The target was a SiaC family regulatory phosphoprotein domain-containing protein from Cytophagales.

Target sequence: MISAINYSINPAIVSLLADQFIEPTLNTPYVKYEKRSNYLVIKGTSTRDNMDHFYDRVMGEFKRNIKSKNTGVLHLNFKTFNTSTAKVLFDLFRYLRDAQYAGQRVAIQWDVYDSEPEMVDTARDFAELFDLKIKIK

Starting nanobody sequence: QVQLQESGGGLVQAGGSLRLSCAASGSDFIVLGMGWYRQAPGKLRELVAAITVLGGTNYADSVKGRFTISRDNAKNTVYLQMNSLKAEDTAVYYCNAKVLINPRTLNYWGQGTQVTVSS

A model of the two together, with the target as the first chain:
């Protein structure tokens, strides 16, 4: 019976133990999180209201595992994103900057869609703002 | 659209002080950074001071110790306190804002305000 198991399982504990794989929708991106390698991929359109809620679990795990594993790999491929996603990225990149200052290994790649070439400037400006090395393709 | 509103320029004696301000207004944007550039007649425009949304500052060597940049995040406003002014500080001062208008970053410039330092 699923209900009894669900009551005994702490959602935060399940989040720490599981890889995450989220299929894209019209306004939410594809997300792949490989916990063993601490590798996070975000691809597509990130424009739903309250994207902070959408990202909360996977971002929390990614950050915590940077601390525990001394490494994190982030692969971004946004077609577009909204203000709530931008705020999530600000928090994430501030965390990655602090991790890098603490000597942890952080690798960031930001792929740019041909249809959104001005995203190159956005990625460069985030890199400069947060003092992060971002591979932009 | 983002609009920049500058104030605080004028004429001041050497050794005096001025305070410049610049407010960014508009809808649905995030300020990434703001600052001032200046241009004297016959010279290239140069950075004076900049501050990021995270509070990081950058100053031209010629103004370090004399000028202080600060910000009010709630008002998207940046201030330049200019102390111990010298004749060589005479220039038009331009506010600059780098903003995110999702997903693009854009630079906006003010119209400029004259600062004149007399001896």
């Amino acid at each position: 019976m699923i209900s009894a198991i669900n009551y005994s399982i702490n959602p935060a504990i399940v989040s720490l133990l599981a890889d995450q794989f989220i299929e894209p929708t019209l306004n939410t991106p594809y997300v792949k999180y490989e916990k063993r390698s601490n590798y996070l991929v975000i691809k597509g359109t990130s424009t739903r209201d309250n994207m902070d809620h959408f990202y909360d679990r996977v971002m929390g795990e990614f950050k915590r595992n940077i601390k525990s594993k001394n490494t994190g790999v982030l692969h971004l491929n946004f077609k577009t994103f909204n203000t709530s996603t931008a705020k999530v990225l600000f928090d994430l990149f501030r965390y990655l900057r602090d991790a890098q200052y603490a000597g942890q290994r952080v690798a960031i790649q930001w792929d740019v869609y041909d249809s959104e070439p001005e995203m190159v400037d956005t990625a460069r400006d985030f890199a400069e703002l947060f003092d992060l090395k971002i591979k932009i393709k | 659209q983002v609009q920049l509103q500058e104030s605080g320029g004028g004429l001041v004696q050497a050794g005096g002080s001025l305070r410049l301000s610049c407010a960014a207004s508009g809808s649905d944007f995030i300020v990434l950074g703001m600052g001032w550039y200046r241009q004297a007649p016959g010279k290239l425009r140069e950075l004076v001071a900049a501050i990021t949304v995270l509070g990081g500052t950058n100053y031209a060597d010629s103004v370090k110790g004399r000028f202080t940049i600060s910000r009010d995040n709630a008002k998207n406003t940046v201030y330049l306190q200019m102390n111990s002014l010298k004749a060589e500080d005479t220039a038009v001062y331009y506010c600059n804002a780098k903003v995110l208008i999702n997903p693009r970053t854009l630079n906006y410039w003010g119209q400029g305000t004259q600062v004149t330092v007399s001896s």

All structures and binding outcomes described here were computed, and none was measured.

The first trial changed binder asparagine 102 to aspartate and arginine 104 to serine, both in CDR3. Asn102 had contacted target Phe81, Asn82 and Thr83, while Arg104 formed a salt bridge with target Glu118. Predicted binding deteriorated, so the starting design remained the reference, the best design so far. Asp102 lost Phe81, and Ser104 only hydrogen-bonded to Glu118. Removing a positive charge and adding a negative one near this glutamate was probably unfavorable.

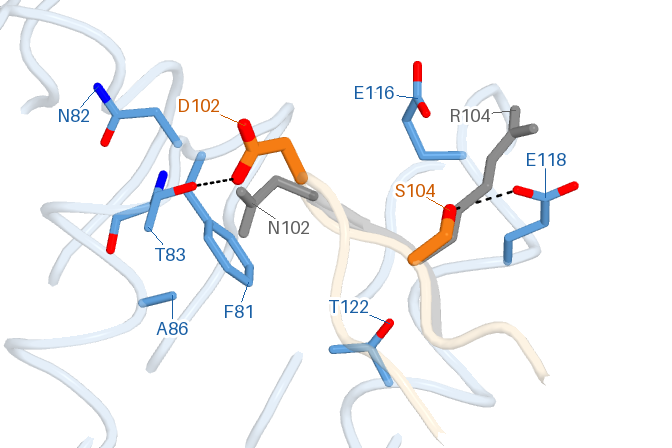
Asparagine 102 to aspartate and arginine 104 to serine near target Thr83 and Glu118, with old side chains gray, new ones orange and target residues blue. Each close-up shows one of several predicted models, with close polar atoms joined by dashes; a bond that most other predictions lack is treated as absent in the text.

The second trial changed CDR3 leucine 100 to tyrosine and asparagine 102 to glycine. Leu100 had rested against target Phe126, and Asn102 against the loop around Phe81. The pair likely won on binding and became the reference. Tyr100 hydrogen-bonded to the backbone of target Phe81 and packed against Phe81 and Thr122, while Gly102 only grazed the loop. Glycine may have made room for the ring.

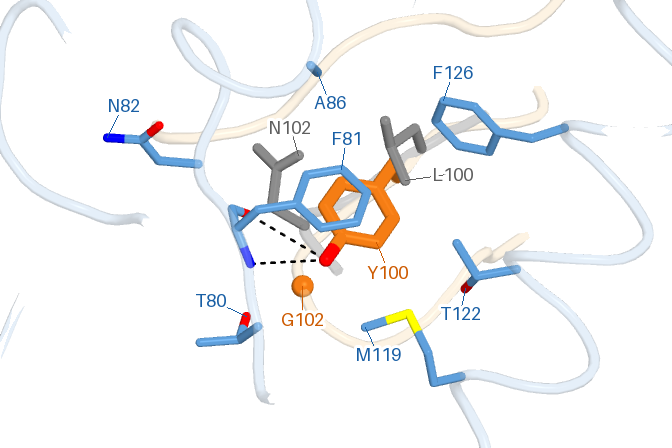
Leucine 100 to tyrosine and asparagine 102 to glycine near target Phe81, Thr122 and Phe126.

Next came valine 53 to threonine in CDR2 and threonine 105 to serine in CDR3. Val53 had touched target Phe90 and Leu129, and Thr105 target Thr122 and Asp125. Of the two designs, the reference was predicted to bind far better. Thr53 lost Leu129, and Ser105 bonded to Asp125 but not Thr122. A hydroxyl may have suited the hydrophobic patch poorly, although neither mutation was tested alone.

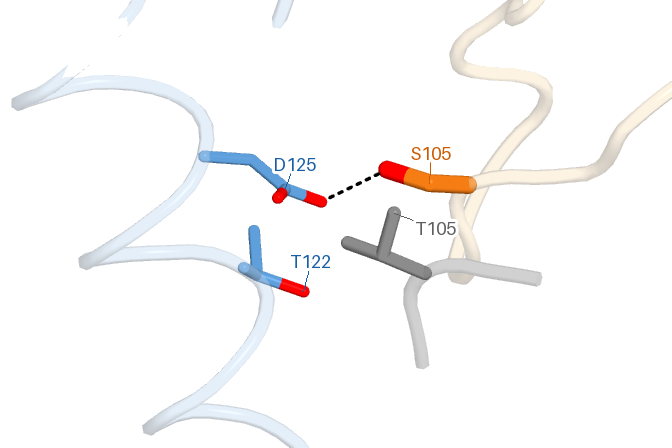
Threonine 105 to serine near target Thr122 and Asp125.

The fourth trial changed CDR1 leucine 32 to glutamine and tyrosine 100 to arginine. Leu32 had lain against target Phe90, Phe126 and Leu129, and Tyr100 against Phe81 and Thr122. Computed affinity declined sharply. No reliable pose emerged, so a penalty for placing polar groups on largely nonpolar surfaces could only be inferred.

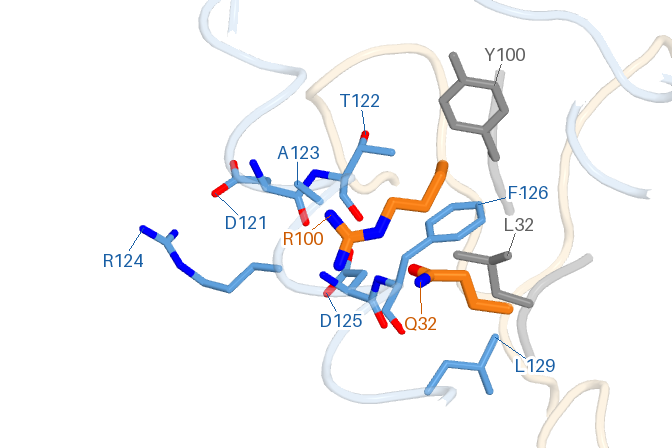
Tyrosine 100 to arginine and leucine 32 to glutamine, overlaid on the earlier pose near target Asp125, Phe126 and Leu129.

CDR1 isoleucine 30 to tryptophan was then paired with threonine 105 to tyrosine. Ile30 had touched target Ala86 and Phe90, and Thr105 had hydrogen-bonded to target Thr122. The affinity prediction was a steep decline from the reference. The binder could not be placed with confidence, perhaps because two large rings did not fit against the target's helices.

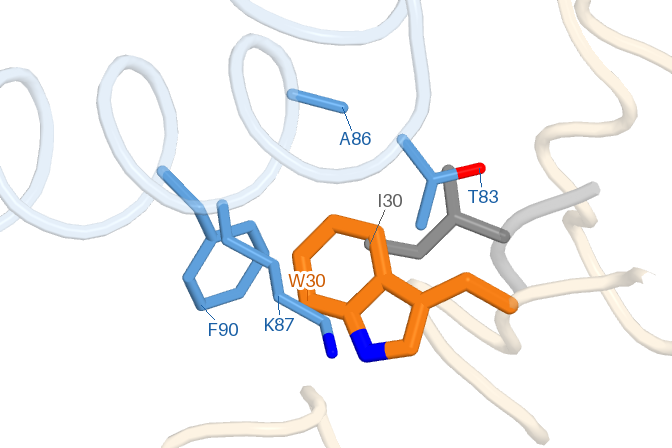
Isoleucine 30 to tryptophan near target Ala86 and Phe90.

The sixth trial changed lysine 98 to asparagine and tyrosine 100 to threonine. These CDR3 residues had supplied, respectively, a salt bridge to target Asp125 and a hydrogen bond to target Phe81. Modelling indicated a greatly weakened interface. No dependable pose was found, but neutral asparagine could not have preserved the charge pair.

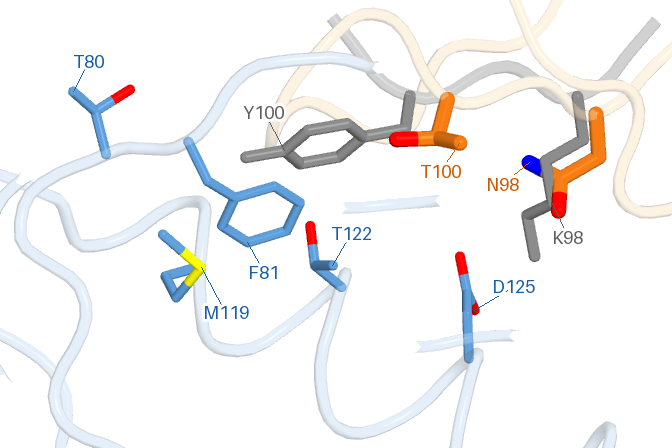
Lysine 98 to asparagine and tyrosine 100 to threonine near target Phe81 and Asp125.

Valine 53 to glutamate and tyrosine 100 to phenylalanine followed. Val53 had adjoined target Phe90 and Leu129, and Tyr100 target Phe81 and Thr122. Predicted binding deteriorated markedly. The pose shifted, Phe100 lacked the hydrogen bond to Phe81, and binder Glu53 and Leu54 both lost Leu129. A charge beside the hydrophobic patch plausibly contributed.

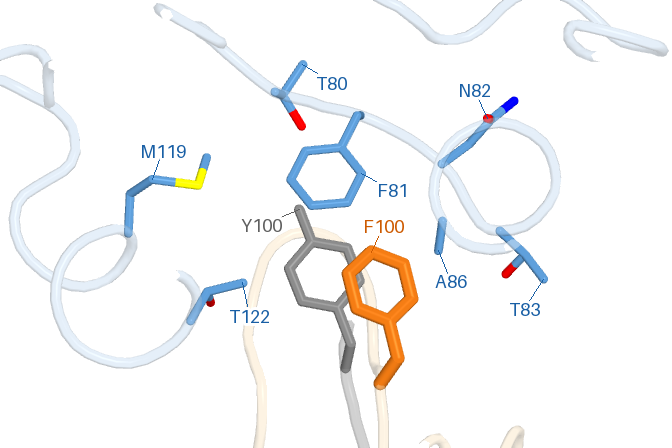
Tyrosine 100 to phenylalanine near target Phe81, Asn82, Thr83 and Ala86.

The eighth trial changed CDR2 threonine 52 to asparagine and arginine 104 to histidine. These had contacted target Leu129 and Glu118, respectively. Against the reference, the variant likely lost on binding. Asn52 kept its contact, but binder Leu32 lost Leu129, and His104 replaced the salt bridge with a hydrogen bond. Mostly neutral histidine was probably a poorer partner for glutamate.

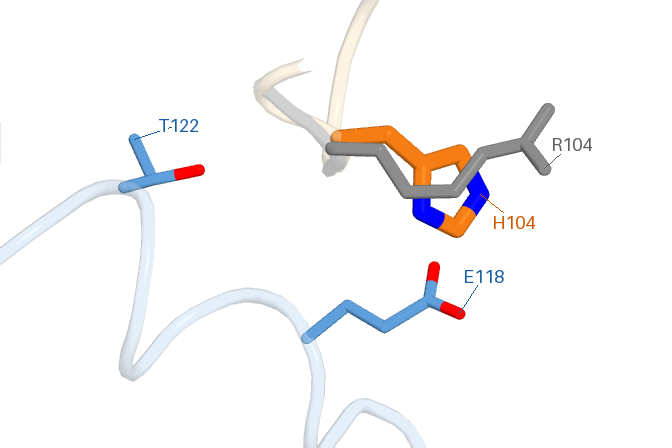
Arginine 104 to histidine near target Glu118 and Thr122.

Leucine 32 to serine was next combined with threonine 105 to isoleucine. Leu32 had met target Phe90, Phe126 and Leu129, and Thr105 target Thr122 and Asp125. The better predicted binder of the two was the reference. In a shifted pose, Ser32 kept only Phe90, while Ile105 reached all three hydrophobic residues. This apparently did not offset the loss of the Thr122 hydrogen bonds and of packing by binder Thr52 and Leu54.

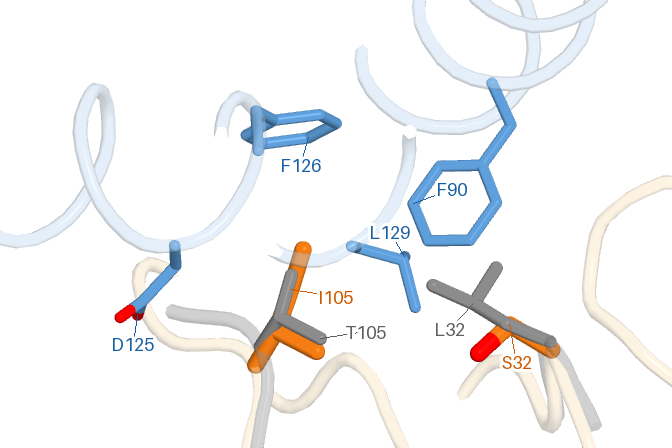
Leucine 32 to serine and threonine 105 to isoleucine near target Phe90, Asp125 and Leu129, with the old binder overlaid on the new pose.

The tenth trial changed leucine 32 to lysine and glycine 102 to lysine. Leu32 had occupied the target's hydrophobic patch, whereas Gly102 only brushed target Thr80 and Phe81. In silico, affinity fell far below that of the reference. The pose was too uncertain to interpret, though burying a charge at position 32 would probably have been costly.

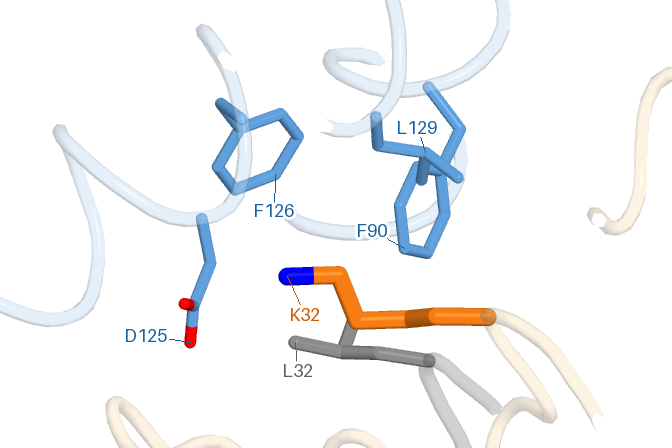
Leucine 32 to lysine near target Phe90, Phe126 and Leu129.

Arginine 104 to histidine was then tried with threonine 105 to asparagine. The original pair had engaged target Glu118, Thr122 and Asp125 along one helix. The estimate was a large decline in affinity. His104 and Asn105 hydrogen-bonded to Glu118 and Asp125, respectively, but the salt bridge vanished, as did the bonds from binder positions 103 and 105 to Thr122. These losses likely loosened CDR3.

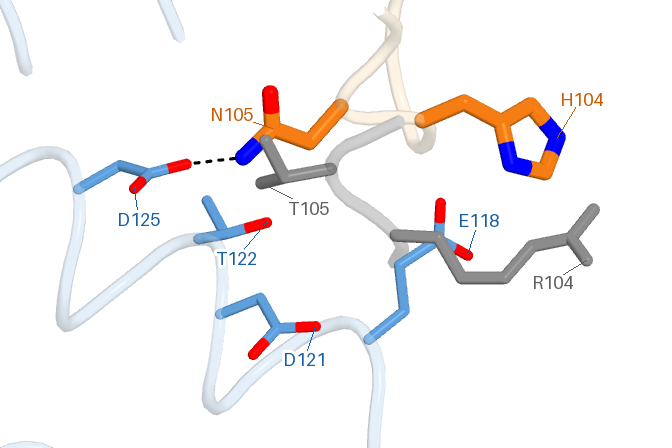
Arginine 104 to histidine and threonine 105 to asparagine near target Glu118, Thr122 and Asp125.

The twelfth trial changed tyrosine 100 to valine and proline 103 to serine. Tyr100 had hydrogen-bonded to target Phe81, and the Pro103 backbone to target Thr122. The modelled interface strengthened greatly, and this variant became the reference. Val100 made little contact, but Ser103 kept the Thr122 bond, packed against Phe81 and formed a backbone-to-backbone hydrogen bond with it. Binder Asp28 and Ile30 also gained target Thr83. Unlike proline, serine has a backbone NH to donate, which may have let the two loops pair directly.

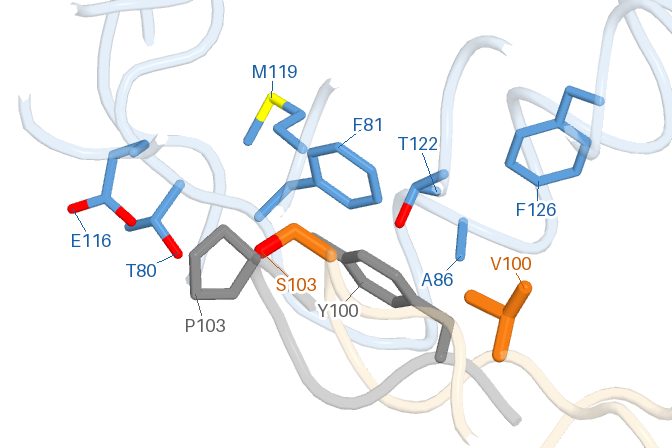
Tyrosine 100 to valine and proline 103 to serine near target Phe81 and Thr122.

Next came leucine 32 to isoleucine and CDR2 leucine 54 to methionine. In the new reference, Leu32 had touched target Phe90, and Leu54 target Leu129 and Phe130. The pair likely lost on binding. Ile32 added target Leu129 and Met54 added target Arg94 and Arg97, while binder Lys98 stopped packing against Asp125. These contacts did not clearly explain the result.

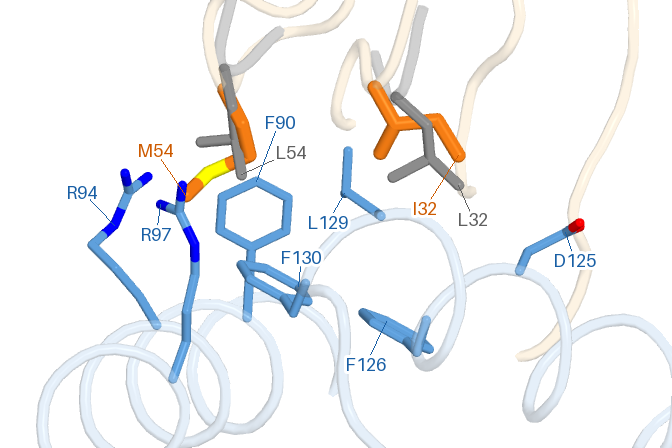
Leucine 32 to isoleucine and leucine 54 to methionine near target Phe90, Arg97, Leu129 and Phe130.

The fourteenth trial changed aspartate 28 to serine and leucine 32 to valine, CDR1 residues that had contacted target Thr83 and Phe90, respectively. Of the two designs, the reference was expected to bind far better. Ser28 kept its backbone hydrogen bond but lost its packing, and Val32 added target Leu129. Binder Val53, Lys98 and Thr105 each lost an interaction, suggesting that the smaller side chains unsettled the wider interface.

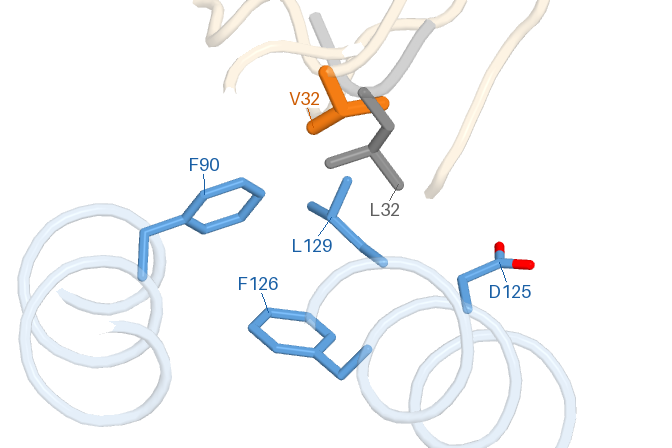
Leucine 32 to valine near target Phe90 and Leu129.

Threonine 105 to serine was then paired with asparagine 107 to aspartate in CDR3. Thr105 had bonded to target Thr122 and Asp125, whereas Asn107 had no consistent contact. Computed affinity improved, and both mutations were carried forward. Ser105 still engaged both residues, binder Leu32 gained Asp125, and Asp107 found no stable partner, leaving the cause unclear. Serine 105 had also appeared in the third trial, so its effect may have depended on context or been masked by the accompanying mutation.

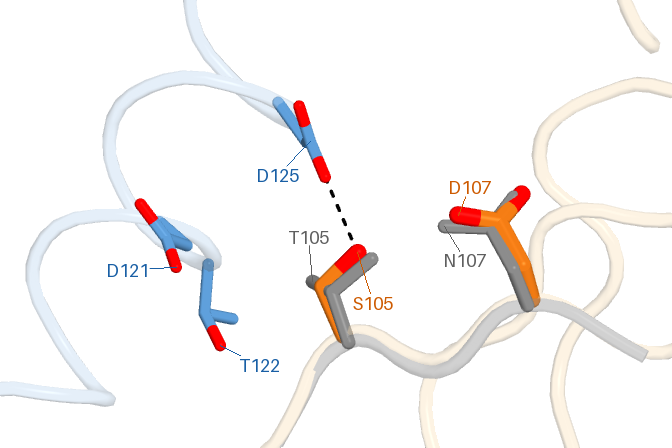
Threonine 105 to serine and asparagine 107 to aspartate near target Thr122 and Asp125.

The sixteenth trial changed isoleucine 30 to tyrosine and arginine 104 to glutamine. Ile30 had nestled among target Thr83, Ala86, Lys87 and Phe90, and Arg104 had paired with target Glu118. The model indicated a much weaker interface. Tyr30 retained only Phe90, and Gln104 offered only a hydrogen bond. Poorer fit and the missing charge may both have contributed.

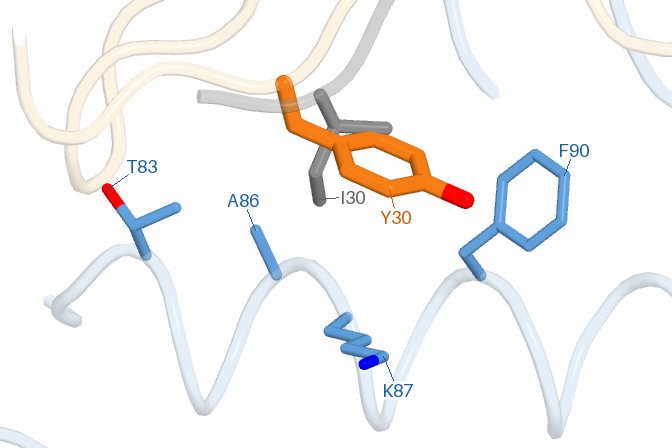
Isoleucine 30 to tyrosine near target Thr83, Ala86, Lys87 and Phe90.

The best design overall came from the fifteenth trial and differed from the start by Val100, Gly102, Ser103, Ser105 and Asp107. It had a confidently modelled interface and was predicted to bind far better than the starting nanobody.

Final sequence: QVQLQESGGGLVQAGGSLRLSCAASGSDFIVLGMGWYRQAPGKLRELVAAITVLGGTNYADSVKGRFTISRDNAKNTVYLQMNSLKAEDTAVYYCNAKVVIGSRSLDYWGQGTQVTVSS

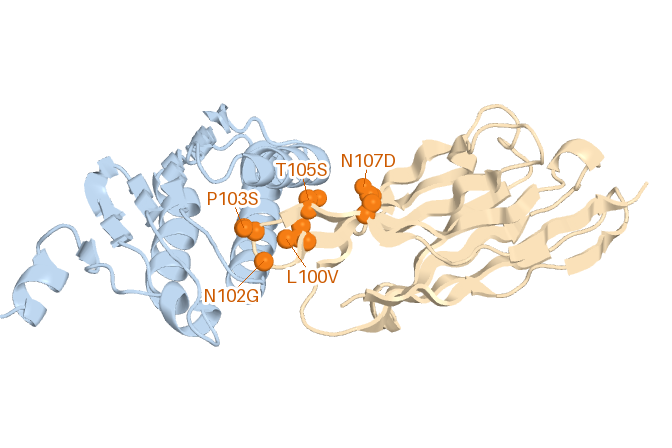
The final complex, with the target pale blue, the binder pale orange and side chains that differ from the start as orange spheres.

Because mutations came in pairs, the preferences of single positions remained inferences. The predictions favored aliphatic binder residues, Ile30, Leu32, Val53 and Leu54, over the target's helical patch of Ala86, Phe90, Leu129 and Phe130. They also favored positive charges at binder positions 98 and 104, opposite target Asp125 and Glu118. Elsewhere in CDR3, the preferred combination was compact: Val100, Gly102, Ser103 and Ser105, with the loop's backbone hydrogen-bonding to target Phe81, Thr83 and Thr122. The predictions argued against large rings at binder position 30, replacing Leu32 even conservatively, polar groups at 53, residues larger than threonine at 105, and giving up either salt bridge.